Biochemist: The target is tRNA(adenine(34)) deaminase from Spiroplasma.

Target sequence: MELIFNTLLMELKKCKKNKDVPVSALLIDTNNKIVAKSFNSRQKKYNFSNHAEIRVLNKIYKKLKTKNLGDYRLVTSLKPCLMCITVIEQASIKKVLYYLDNIKCNYNRILTDITFEKIGSSKESTIFETELKEFFLKLRK

Starting minibinder sequence: DDDAEFKFDIFYNAATRFARLLYRYYREENPGLSDAEIDELVFEQLMEAAEIFNEDFGLDKDELEAVVDELVRQ

The two are predicted to dock like this:
Amino acid sequence: MELIFNTLLMELKKCKKNKDVPVSALLIDTNNKIVAKSFNSRQKKYNFSNHAEIRVLNKIYKKLKTKNLGDYRLVTSLKPCLMCITVIEQASIKKVLYYLDNIKCNYNRILTDITFEKIGSSKESTIFETELKEFFLKLRK
Amino acid sequence: DDDAEFKFDIFYNAATRFARLLYRYYREENPGLSDAEIDELVFEQLMEAAEIFNEDFGLDKDELEAVVDELVRQ
């Protein structure tokens, strides 16, 4: 799990080069091997569609040539919302691991078969939260 | 390209459900908005999502807007 967190954080930091919302995603297999990774690119606003999750899934579709990713788990710095949930469903992914809760999404209104599990220490989650807060403070300038 | 068609089908199916979730979200958060105002908000969110996926399709702006208009009208 330490490799997963460090890889996710290193990916997230790539968002700084173009001042994109700092969100990242990984896809892992049943042995916790990282098979794909991505970060937000060309995303300046916090919205219902995080570019990182969509990009990870699109990369692996090309590599594996299959719609069905049911044997893989998605790992995200920020819990997916609306559009990402529908994309994850289309990929047949049944489990999503995430570090930081997403206050923009009310999951009580979303019926899905996806299991969401919060992972990591409070320290790890705070690192991702700080990156988001610093990003939005800079936007106010 | 069959990869582009495959990815478009994934987008279209996901976006259909996304539109339904967006309409529910905006109506619950904004009970005073007209149907036309909500349609515009949904169109904006669908366009943002479509532009991400369009990296794989290569549709021009008019073509992409036509797809999103179809999704809103469903």

All structures, and all verdicts on whether an edit helps, harms or preserves binding, are computed rather than measured.

Does the binder mutant D9E/D56V weaken binding?

Structural biologist: No, it is predicted to strengthen it greatly, and becomes the working design. On binder helix 2, Asp56 only hydrogen-bonds to target Asn58; Val56 keeps a backbone hydrogen bond there and nestles against target His51, Ile54 and Arg55. Glu9, on binder helix 1, merely grazes target Lys67, where Asp9 has no steady partner. Burying valine plausibly helps, but neither edit is isolated.

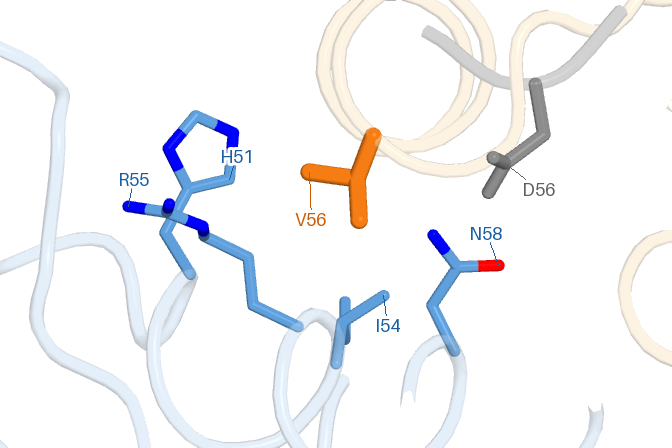
D56V beside target His51, Ile54, Arg55 and Asn58, with the old binder overlaid on the new pose (old side chain gray, new orange, target blue). Dashes in these pictures mark polar contacts in a single prediction; a bond that most other predictions lack is treated as absent in the text.

Biochemist: How does F6M change affinity?

Structural biologist: It probably leaves it unchanged, so the working design stays. On binder helix 1, Met6 rests against target Tyr61 and Lys67 as Phe6 does, suggesting that hydrophobic bulk suffices without a ring.

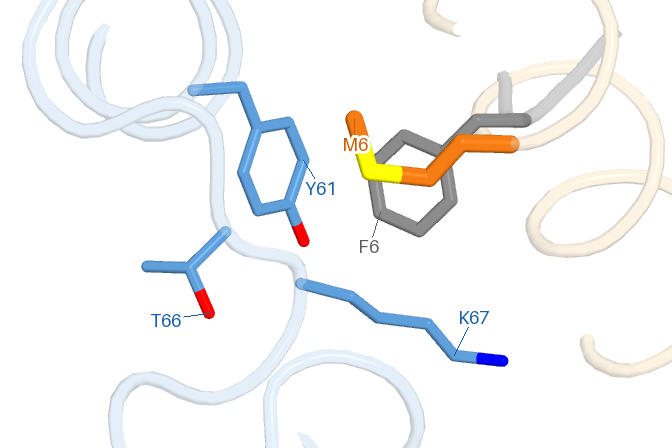
F6M beside target Tyr61, Thr66 and Lys67.

Biochemist: Is D3Y/I10K likely to gain or lose affinity?

Structural biologist: Likely to lose it, so it is dropped. On binder helix 1, Tyr3 lies against target Tyr61 and Lys65, which Asp3 only brushes, and hydrogen-bonds to the target backbone. But binder Lys10 keeps only target Gln90, giving up Ile10's contact with Tyr61. A charge may suit that spot poorly, though either edit could be responsible.

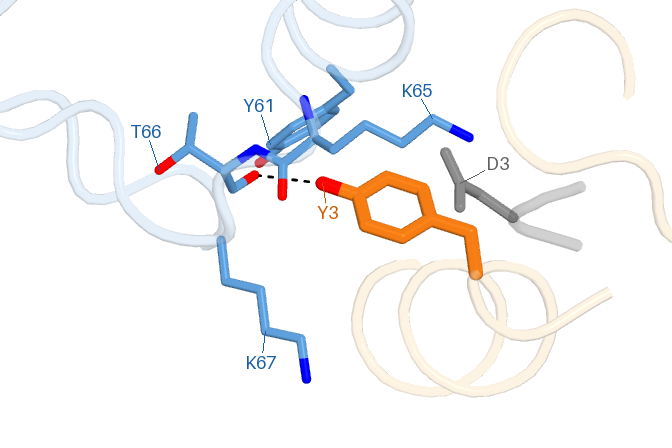
D3Y beside target Tyr61, Lys65, Thr66 and Lys67.

Biochemist: How would you characterise the impact of D3Y/V56N on the bound state?

Structural biologist: The modelled bound state is strongly destabilised. Binder Tyr3 meets target Tyr61, while binder Asn56 hydrogen-bonds to target Asn58 but abandons His51, Ile54 and Arg55. That resembles the original aspartate and hints that position 56 needs a nonpolar side chain, although D3Y may contribute. Neither edit is kept.

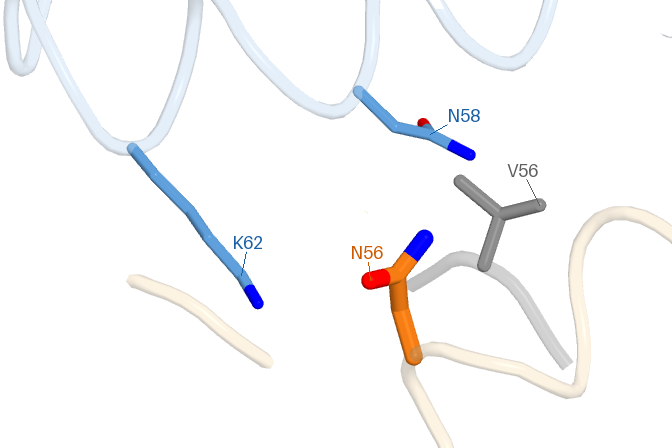
V56N near target Asn58 and Lys62, with the old binder overlaid on the new pose.

Biochemist: Does the F53Q mutant bind less well than the working design?

Structural biologist: Yes, far less well in the prediction. Phe53, on binder helix 2, covers target Met83 and Val87, whereas glutamine just skims Ile54 and Val87. A polar amide seems a poor match for this greasy patch, so phenylalanine stays.

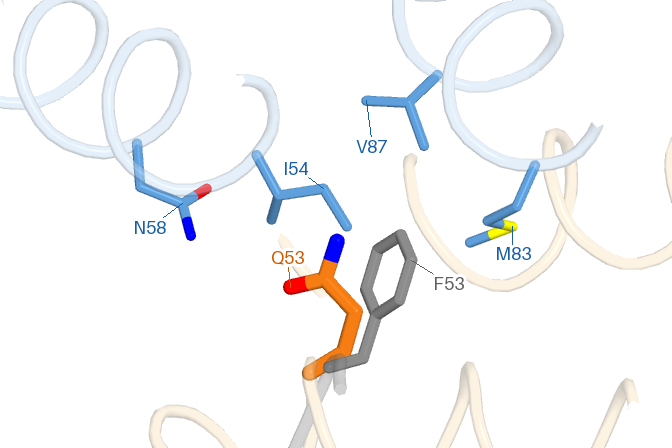
F53Q beside target Ile54, Asn58, Met83 and Val87.

Biochemist: Is binding worse or better with N13L/F18W?

Structural biologist: It is computed to be much worse, and both edits are discarded. On binder helix 1, Asn13 hydrogen-bonds to target Gln90, and Phe18 sits against target Leu82 and Met83. Leucine cannot make that bond and tryptophan may be too large, but the mutant cannot be placed reliably, so the cause is uncertain.

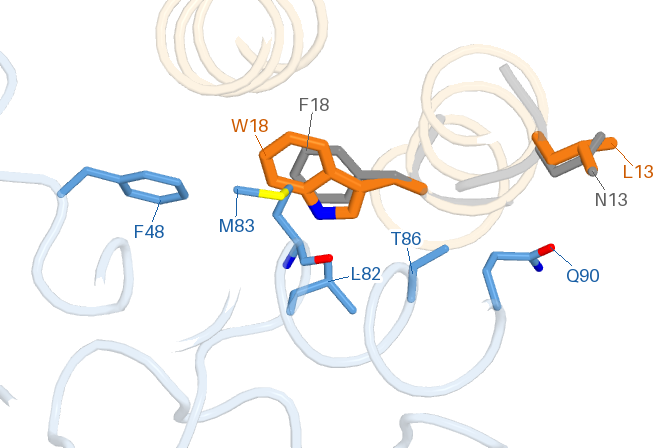
N13L/F18W with target Phe48, Leu82, Met83, Thr86 and Gln90.

Biochemist: Does F18N weaken binding?

Structural biologist: Yes, it is expected to, so it is dropped. Binder Asn18 still touches target Leu82 and Met83 and adds a hydrogen bond to Thr86, while binder Ala14 loses its hold on that threonine. The new bond apparently cannot replace a hydrophobic ring.

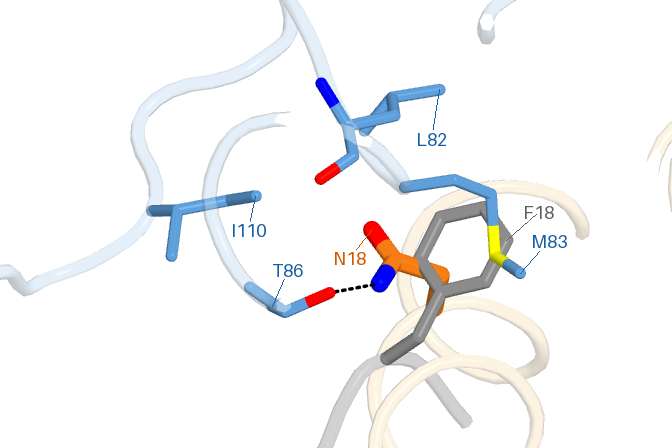
F18N beside target Leu82, Met83, Thr86 and Ile110.

Biochemist: How does E51L/F57A change affinity?

Structural biologist: It probably lowers it sharply, so the working design stands. These helix 2 edits remove binder Glu51's salt bridge to target Arg42 and the ring that binder Phe57 sets against target Ile54 and Asn58. No dependable bound arrangement emerges, and either loss could matter.

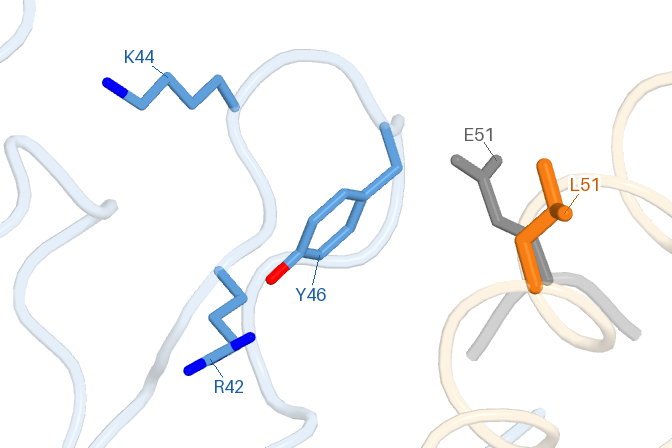
E51L with target Arg42, Lys44 and Tyr46.

Biochemist: Would E48K gain or lose affinity?

Structural biologist: Likely neither; predicted affinity holds, and the edit is not adopted. Glu48, on binder helix 2, leans on target Tyr46, while lysine finds no lasting partner. That contact appears dispensable.

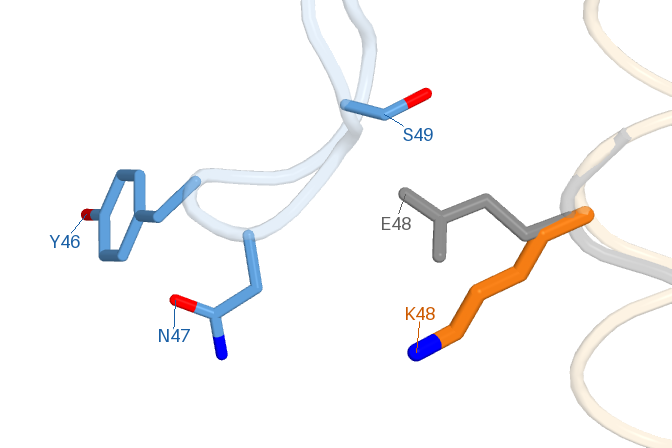
E48K near target Tyr46, Asn47 and Ser49.

Biochemist: What does K7L do to the bound state?

Structural biologist: It destabilises the predicted complex. Lys7, on binder helix 1, hydrogen-bonds to target Asn58; leucine instead touches Tyr61, and binder Asn13 loses its bond to target Gln90. The hydrophobic contact seemingly fails to repay those polar ones, so lysine stays.

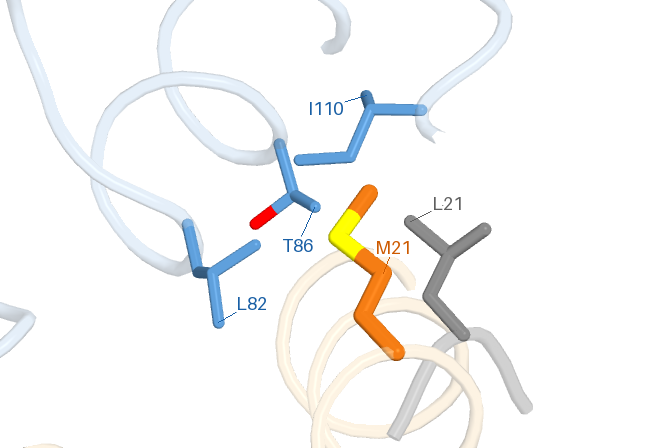
L21M beside target Leu82, Thr86 and Ile110.

Biochemist: Let me take those two in order, since L21M precedes K7L. What does L21M do to the bound state?

Structural biologist: It is predicted to destabilise it, and is dropped. On binder helix 1, Met21 keeps Leu21's contacts with target Leu82 and Ile110 and adds Thr86. The contacts don't explain the loss; perhaps flexible methionine costs more to hold still.

Biochemist: And so K7L binds less well than that same working design?

Structural biologist: Yes, less well as computed, which suggests that binder position 7 prefers a hydrogen-bond donor.

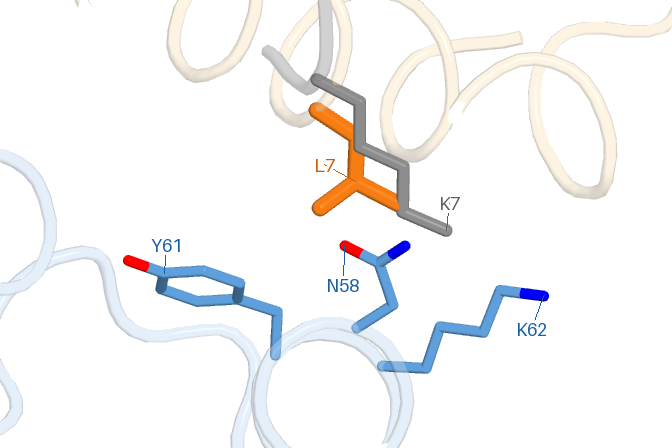
K7L beside target Asn58, Tyr61 and Lys62.

Biochemist: Is binding worse or better with E55D/F57Y?

Structural biologist: Worse, as modelled, and neither edit is kept. On binder helix 2, Asp55 preserves the salt bridge to target Arg42, and Tyr57 still meets target Ile54 and Asn58. Such similar contacts offer no clear explanation.

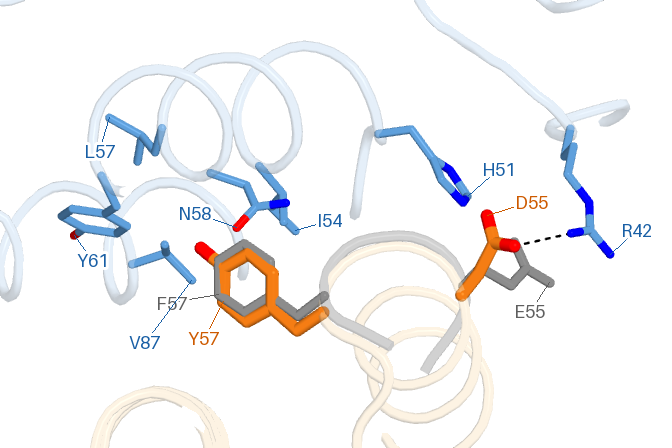
E55D/F57Y with target Arg42, His51, Ile54, Leu57, Asn58, Tyr61 and Val87.

Biochemist: Does D3V weaken binding?

Structural biologist: No, predicted binding strengthens, and this mutant becomes the working design. Binder Val3 settles against target Lys65, which Asp3 only brushes. Nearby, binder Phe6 gains target Lys65 and Thr66, and binder Ile10 gains target Lys67, so the start of helix 1 seems to fit this target loop more closely.

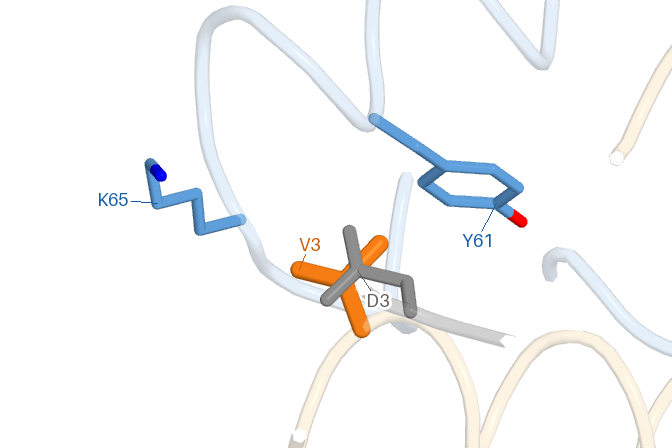
D3V beside target Tyr61 and Lys65.

Biochemist: How does F57W change affinity?

Structural biologist: It probably lowers it. Binder Phe57 now touches target Ile54, Leu57, Asn58 and Tyr61, but tryptophan holds none of them, and neighbouring binder Val56 loses contacts too. The larger ring presumably doesn't fit, so phenylalanine stays.

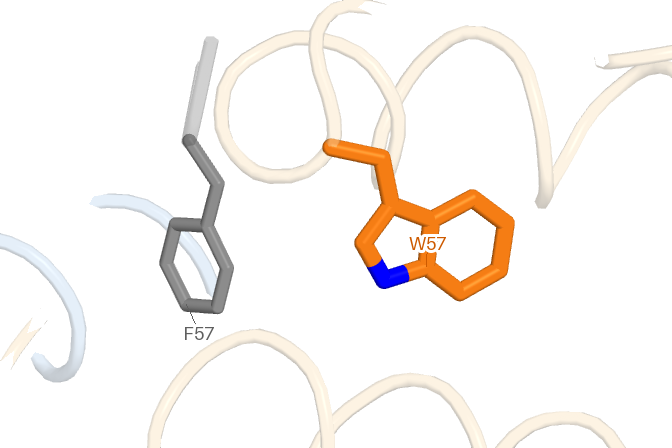
F57W, with the old binder overlaid on the new pose and no target residue near enough to draw.

Biochemist: Is F18Y likely to gain or lose affinity?

Structural biologist: Likely neither, so the working design is unchanged. Binder Tyr18 loses phenylalanine's contact with target Phe48 but retains Leu82 and Met83. A ring of similar size appears sufficient.

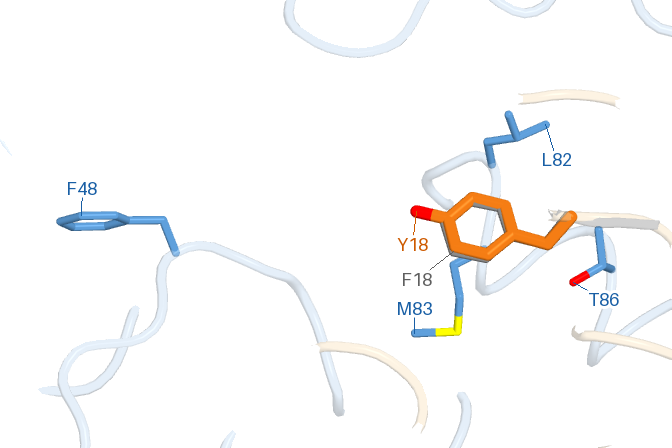
F18Y beside target Phe48, Leu82, Met83 and Thr86.

Biochemist: How does F18Y/Y25Q affect the bound state?

Structural biologist: The computed bound state is greatly destabilised, and the mutant is dropped. On binder helix 1, Tyr25 lies against target Phe48, whereas Gln25 hydrogen-bonds to the backbone of target Asn106. Since F18Y alone is tolerated, Y25Q is the likely cause, at least alongside it: neither edited residue now covers target Phe48.

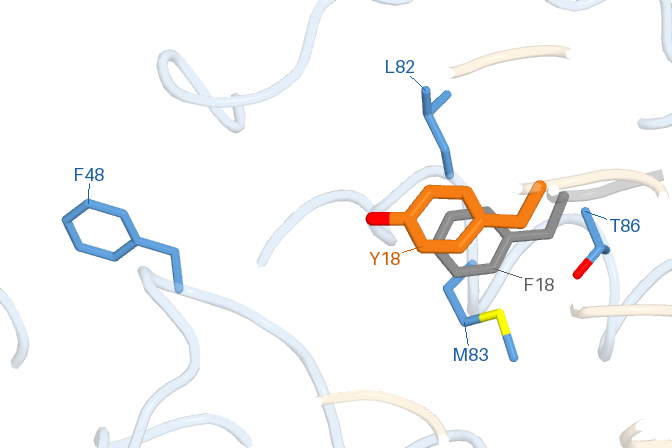
F18Y in the F18Y/Y25Q mutant, beside target Phe48, Leu82, Met83 and Thr86.

Biochemist: Which design is best overall?

Structural biologist: D3V/D9E/D56V, which is predicted to bind far better than the start, with a confidently modelled interface.

Final sequence: DDVAEFKFEIFYNAATRFARLLYRYYREENPGLSDAEIDELVFEQLMEAAEIFNEVFGLDKDELEAVVDELVRQ

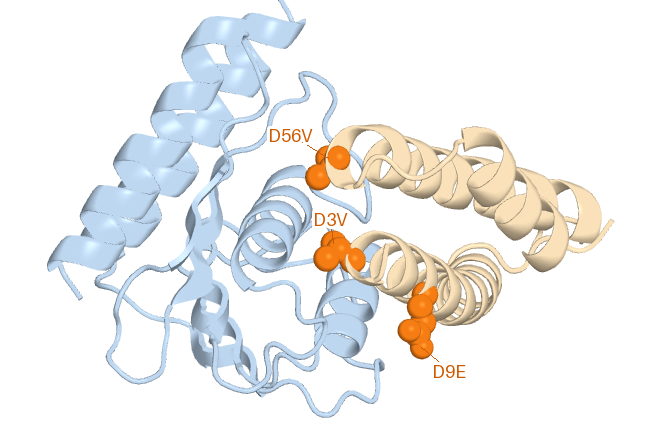
The final complex, with the target pale blue, the binder pale orange and side chains that differ from the start as orange spheres.

Biochemist: What does this target want from a binder?

Structural biologist: The predictions favor a largely hydrophobic face across two helices. Binder Phe53 covers target Met83 and Val87, phenylalanine or tyrosine at binder position 18 covers target Leu82 and Met83, and binder Tyr25 covers target Phe48. Binder Leu21 meets target Ile110, while binder Val56 and Phe57 fit around target Ile54 and Asn58. Near target Tyr61 and the Lys65 loop, they favor binder Val3, Ile10, and phenylalanine or methionine at position 6, with binder Lys7 hydrogen-bonding to target Asn58.

They disfavor amides in place of the binder's rings at 18, 53 and probably 25, tryptophan at 57, methionine at 21 and leucine at 7. Here, a new hydrogen bond does not appear to make up for losing a well-fitted hydrophobic side chain.